Student: The target is a DUF982 domain-containing protein from Mesorhizobium: MNATTFSSPVFVKDGNCIVREIVSIDGAIDFLEQWPESRRDLIHETALKACYDAHDGYRPVSVVRKAFISFAKRACILEDPTSVVPWIAPSKSGSGTVGV

The starting nanobody, numbered sequentially, is: QVQLVESGGGLVQAGGSLRLSCAASGRTFSLKVMGWFRQAQGKEREFVATIELGNGDRYYTNSVKGRFTISRDDATNTVYLQMNSLKPEDTAIYYCAATERPPSEELFNNLDSWYWGQGTQVTVSS

Co-folded model of the target and the binder:
């Protein structure tokens, strides 16, 4: 298989006004390979390695999805797929959301 | 070399839904991105949503994320735009677009890089 689909898509910011929906290992590889070299760190390296390992059949797709999400969180680009709901959507605690 | 035929436009009340379709024909095997732009009266044509044909990744302008969903049917070379929670400001001519270039924010702002359909009118009344 040249592409293996995530169990659910991962949404990321891709530029100033664009949201990108990553649906597969191939899409994750493409995103990680275009990431600026000056901003590549251990989390980026771990995610990209996981993508290549899964592409070669040595790692589960679910592990790749988790690694990509960890990268996106570290890079502060992870998006909520239901962002039509209020961006101050109810959190598990109300104390941190006042003022958004 | 590429022909794009849109359908599915029409009049709908605010909060309603529409589904647009675009069938591509001709030399389609080299296409890398298909999707939708829109042009409201008196405004410039703007990016709405695209799908990258190789990896299936989807791209949305912020104002439609969570409301619009792009999809495709590879067997028929057709892309769809499901538009939910429509607002009067979504009123525009919607154009199917396709390109042989890889997606980027620069590409979405470069109207000369796309093959265009003839457009379909979407009107959202309050």
């Amino acid at each position: 298989m040249n592409a293996t689909t995530f169990s659910s898509p991962v949404f990321v910011k891709d530029g100033n006004c664009i949201v990108r929906e990553i649906v597969s290992i191939d899409g994750a590889i493409d995103f990680l390979e275009q990431w600026p070299e000056s901003r590549r760190d251990l989390i980026h390296e771990t995610a990209l390695k996981a993508c290549y390992d899964a592409h070669d059949g040595y790692r589960p797709v679910s592990v790749v999805r988790k690694a990509f999400i960890s990268f996106a969180k570290r890079a502060c680009i992870l998006e909520d797929p239901t962002s039509v709901v209020p961006w101050i959507a109810p959190s598990k605690s109300g104390s941190g959301t006042v003022g958004v | 070399q590429v022909q794009l035929v849109e359908s599915g436009g029409g009049l709908v009340q605010a909060g309603g839904s529409l589904r647009l379709s675009c069938a591509a024909s001709g030399r389609t095997f080299s296409l890398k991105v298909m999707g939708w732009f829109r042009q409201a009266q008196g405004k410039e044509r703007e990016f709405v949503a695209t799908i990258e044909l190789g990896n299936g990744d989807r791209y949305y302008t912020n104002s439609v994320k969570g409301r619009f969903t792009i999809s495709r049917d590879d067997a028929t070379n057709t892309v769809y735009l499901q538009m939910n929670s429509l607002k009067p400001e979504d009123t525009a001519i919607y154009y199917c677009a396709a390109t042989e270039r890889p997606p980027s924010e620069e590409l979405f702002n470069n109207l000369d890089s796309w093959y265009w359909g003839q457009g379909t009118q979407v009107t959202v009344s309050s």

All structures and binding effects here are computed, not measured.

Evaluate phenylalanine in place of the binder's Asp57 and glutamine in place of Tyr59: better, worse or equivalent?

Tutor: Far worse, by prediction, with no reliable pose. In the reference, our starting design, both CDR2 residues hold target Arg20: Asp57 by a salt bridge, Tyr59 by packing and a hydrogen bond. Phenylalanine cannot pair with that charge, and glutamine has no ring to pack.

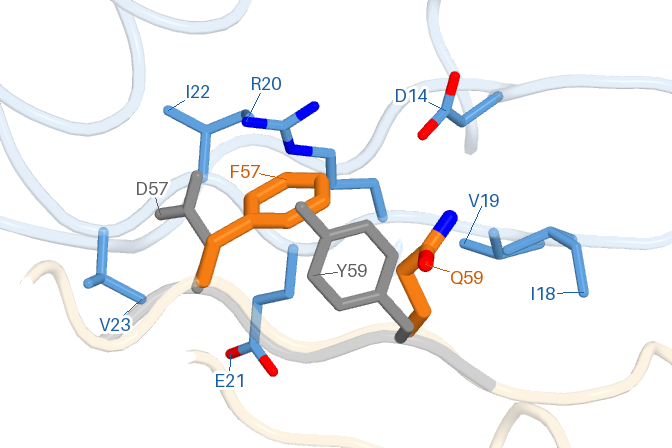
Phe57 and Gln59 near target Ile18 and Arg20, with old side chains gray, new ones orange and the target blue. Each close-up shows one of several predicted models, with close polar atoms joined by dashes; the discussion ignores those that don't recur across predictions.

Student: What do tyrosine in place of Val33, glutamate in place of Asp57, and aspartate in place of Glu105 and Glu106 do to the complex?

Tutor: They are predicted to weaken it greatly, leaving no dependable pose. Asp57 also hydrogen-bonds to the backbone of target Val23, and Glu105 to that of Asn16. Charges are preserved, so reach may matter, though bulk at 33 could contribute.

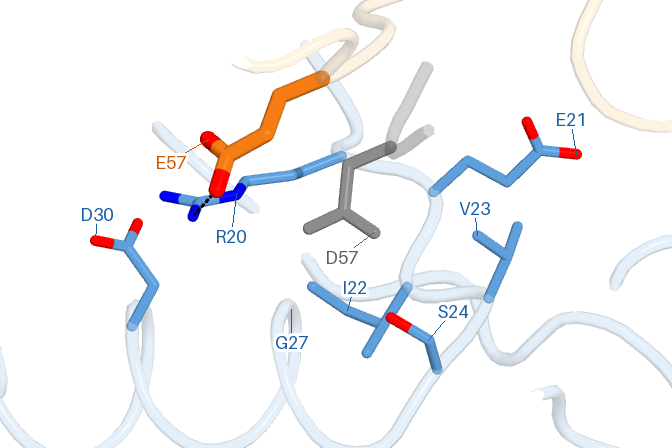
Glu57 near target Arg20 and Val23.

Student: Do alanine in place of Val33, leucine in place of Asn55, aspartate in place of Glu100 and lysine in place of Asn109 impair binding?

Tutor: No, predicted binding improves, and this becomes the reference. Only position 55 steadily touches the target. Leucine gives up hydrogen bonds to target Ser24 and Asp30 but packs against helical Asp26, Gly27 and Asp30. Binder Glu52 also stops crowding Asp30 with like charge. Either could help, but no mutation is isolated.

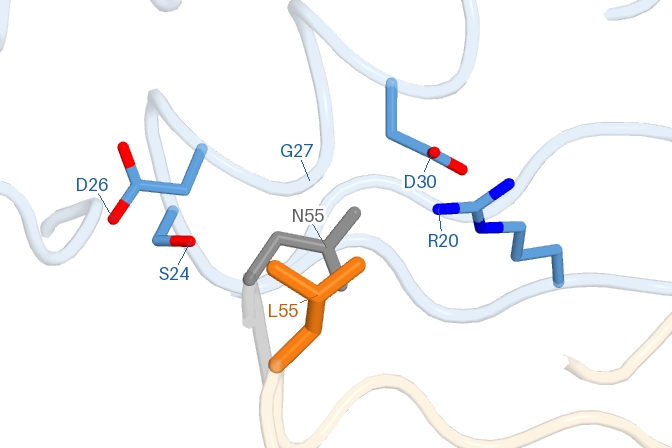
Leu55 beside target Asp26, Gly27 and Asp30.

Student: Evaluate arginine in place of Gly56 and glutamate in place of Arg101.

Tutor: A better predicted binder, and the new reference. The pose shifts, yet position 56 still only grazes target Val23 and 101 makes no steady contact, so the gain is unexplained.

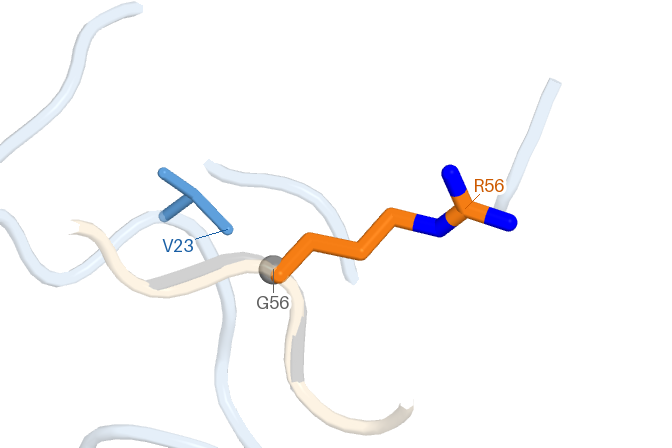
Arg56 near target Val23.

Student: What do asparagine in place of Leu55 and serine in place of Thr99 do?

Tutor: They sharply weaken the modelled complex. Asparagine regains its hydrogen bonds, but binder Glu52 again approaches target Asp30, and Glu105 stops packing against target Ile18. Repulsion may outweigh those bonds; position 99 makes no steady contact.

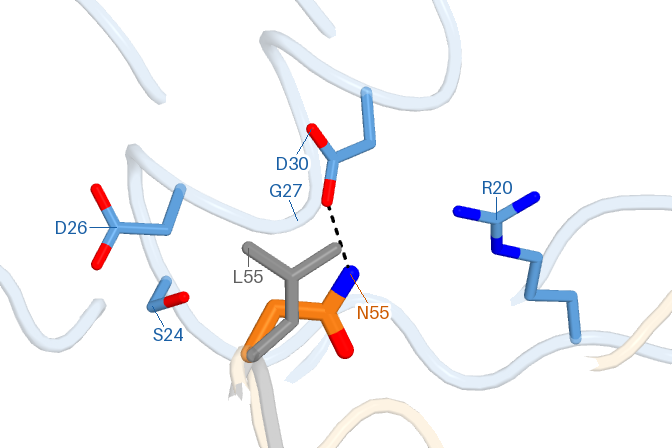
Asn55 with target Ser24 and Asp30.

Student: Do leucine in place of Glu105 and methionine in place of Phe108 impair binding?

Tutor: Yes, severely in the prediction. Both CDR3 positions still touch target Ile18, but the pose moves and Glu105's hydrogen bonds to the backbone of target Asn16 and Cys17 vanish. Hydrophobic contact alone seems insufficient.

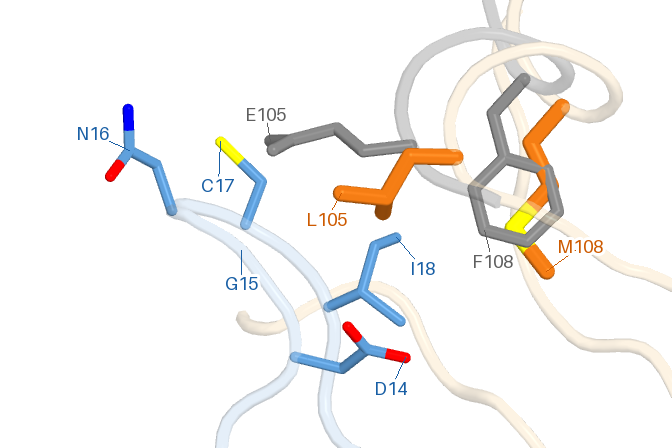
Leu105 and Met108 near target Asp14 and Ile18.

Student: Evaluate asparagine in place of Leu55 and leucine in place of Asp57.

Tutor: Predicted to be much worse, with no trustworthy pose. Leucine approximates aspartate's shape but can form neither the salt bridge to target Arg20 nor the hydrogen bond to Val23.

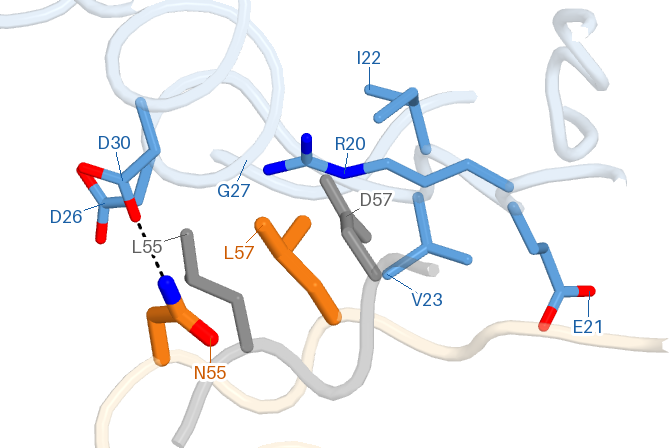
Asn55 and Leu57 near target Arg20 and Asp30.

Student: What do lysine in place of Arg56, serine in place of Asp57, tyrosine in place of Arg58 and alanine in place of Phe108 do?

Tutor: Predicted binding falls steeply, and placement is uncertain. Arg58 pairs with target Glu21 through both backbone and charge. This design removes the charges behind two salt bridges, plus the ring against target Ile18.

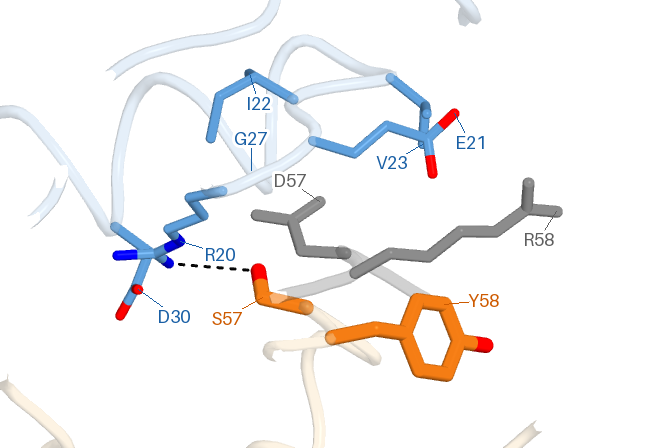
Ser57 and Tyr58 near target Arg20 and Glu21.

Student: Do isoleucine in place of Arg56 and glutamate in place of Tyr59 impair binding?

Tutor: Yes, heavily by prediction; no convincing pose emerges. Glutamate might seem suited to target Arg20, but it lacks the ring that covers both Arg20 and Ile18. Losing Arg56 may also hurt.

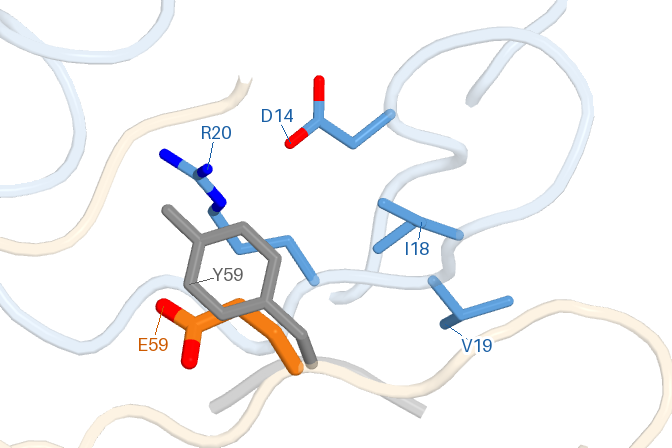
Glu59 near target Ile18 and Arg20.

Student: Evaluate tyrosine in place of Leu55 and lysine in place of Arg56.

Tutor: A far worse predicted binder. The pose shifts, and tyrosine touches target Asp26 and Asp30 but not Gly27, perhaps being too bulky to settle there. Lysine, like arginine, only brushes target Val23.

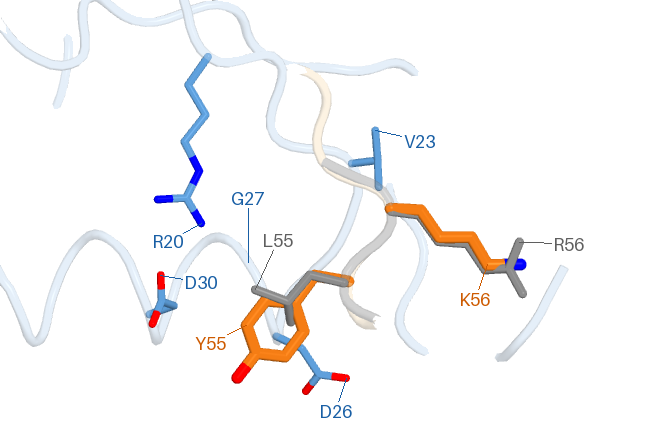
Tyr55 and Lys56 near target Val23, Asp26 and Asp30.

Student: What do asparagine in place of Leu55 and Lys109, glycine in place of Arg56 and glutamate in place of Asp100 do?

Tutor: These reversions weaken the modelled complex. Asn55 hydrogen-bonds to target Asp30, but binder Glu52's like-charge encounter returns, and Asp57 loses packing against target Glu21.

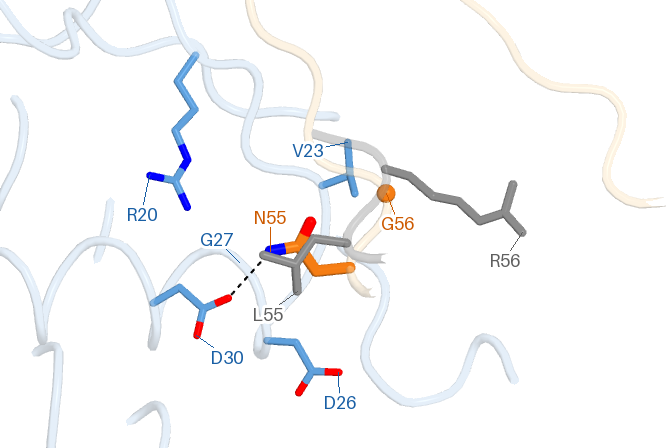
Asn55 and Gly56 near target Val23 and Asp30.

Student: Do asparagine in place of Arg56 and leucine in place of Phe108 impair binding?

Tutor: Yes, predicted binding suffers greatly. Leucine still reaches target Ile18, but binder Glu105 loses contacts with target Gly15, Cys17 and Ile18. The ring may help position CDR3, though the mutation at 56 confounds that inference.

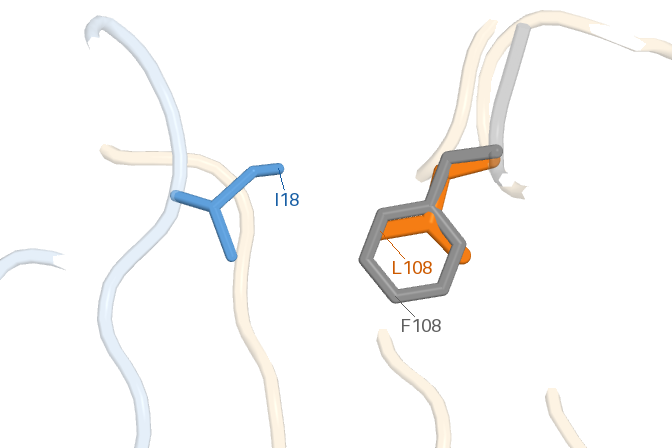
Leu108 beside target Ile18.

Student: Evaluate just glycine in place of Arg56 and glutamate in place of Asp100.

Tutor: Far worse in the prediction. Neither position contacts the target much, yet the pose shifts and Leu55 leaves target Gly27. This pair costs less within the earlier four reversions, so effects apparently do not simply add.

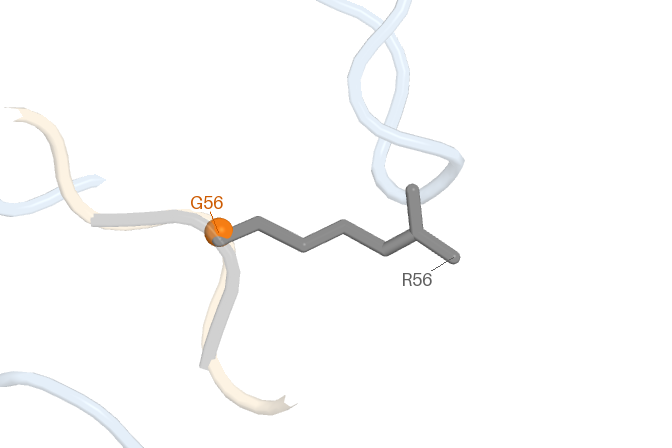
Gly56, with no target residue close enough to draw.

Student: What do aspartate in place of Glu52 and arginine in place of Glu106 do?

Tutor: They strengthen the predicted complex, giving a new reference. Neither position makes steady contact, before or after. Less negative charge near an acidic target surface might help, but the contacts do not establish that.

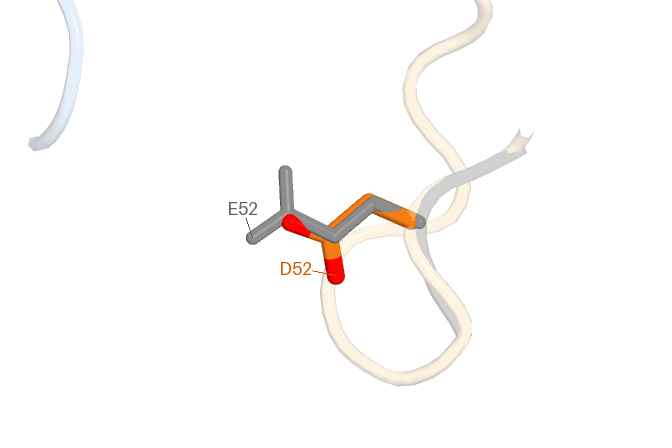
Asp52, with no target residue close enough to draw.

Student: Do asparagine in place of Asp57 and lysine in place of Arg58 impair binding?

Tutor: Yes, drastically by prediction, with no reliable pose. Asparagine keeps the size but loses the charge facing target Arg20; lysine stays positive but offers target Glu21 fewer hydrogen-bonding options.

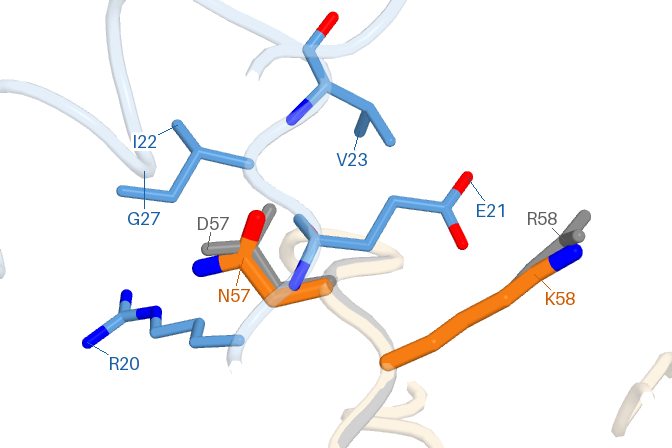
Asn57 and Lys58 near target Arg20 and Glu21.

Student: Evaluate alanine in place of Asp57, glycine in place of Tyr59, aspartate in place of Glu105 and lysine in place of Phe108.

Tutor: Much worse as modelled, without a credible pose. Target Arg20 loses both side-chain partners, and all three mutated residues that touched Ile18 become smaller or charged.

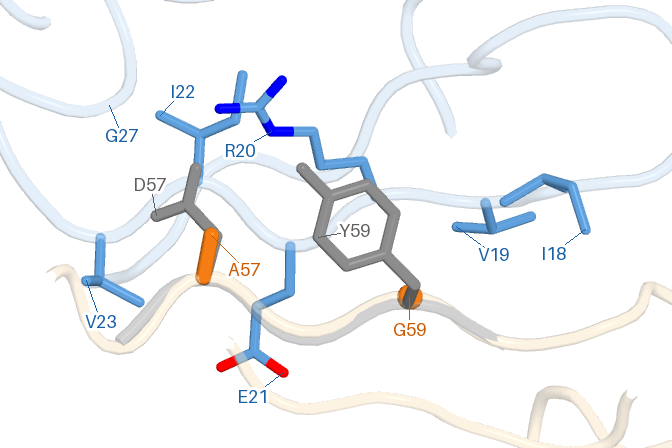
Ala57 and Gly59 near target Ile18 and Arg20.

Student: What do arginine in place of Leu55, serine in place of Asp57, histidine in place of Tyr59 and isoleucine in place of Phe108 do?

Tutor: They greatly weaken predicted binding, and the pose is unresolved. Arginine could in principle pair with target Asp26 or Asp30, but that evidently cannot offset disturbing the partners of Arg20 and Ile18.

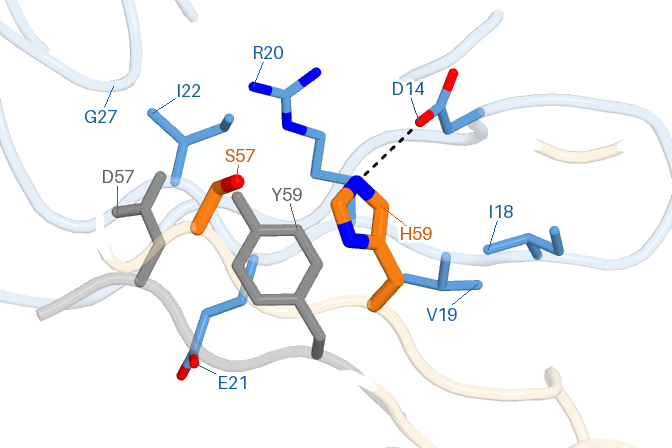
Ser57 and His59 near target Ile18 and Arg20.

Student: Which design is best overall?

Tutor: The one carrying Ala33, Asp52, Leu55, Arg56, Asp100, Glu101, Arg106 and Lys109, predicted to bind far better than the start, with a confident interface: QVQLVESGGGLVQAGGSLRLSCAASGRTFSLKAMGWFRQAQGKEREFVATIDLGLRDRYYTNSVKGRFTISRDDATNTVYLQMNSLKPEDTAIYYCAATDEPPSERLFKNLDSWYWGQGTQVTVSS

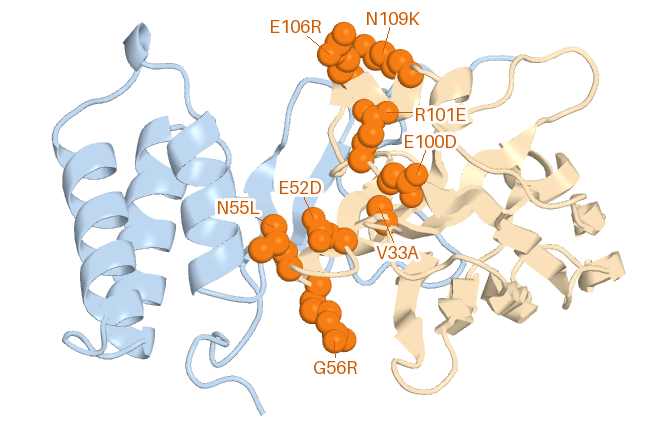
The final complex, target pale blue and binder pale orange, with mutated side chains as orange spheres.

Student: What does this target want from a binder?

Tutor: The predictions favor charge pairing along its exposed strand: binder Asp57 with target Arg20, and Arg58 with Glu21. Binder residues 58, 60 and 62 add backbone hydrogen bonds to target Glu21, Val19 and Cys17, while Lys65 pairs with target Glu79. Target Ile18 is best covered by aromatic Phe47, Tyr59 and Phe108, alongside Glu105. At 55, a medium-sized hydrophobic side chain suits the target helix.

They favor keeping Arg56, despite its scant contact, and avoiding a bulky ring at 55, acidic groups close to target Asp30, and even conservative replacements at 57, 58, 59, 105 or 108. Every design combines mutations, so these preferences remain inferences.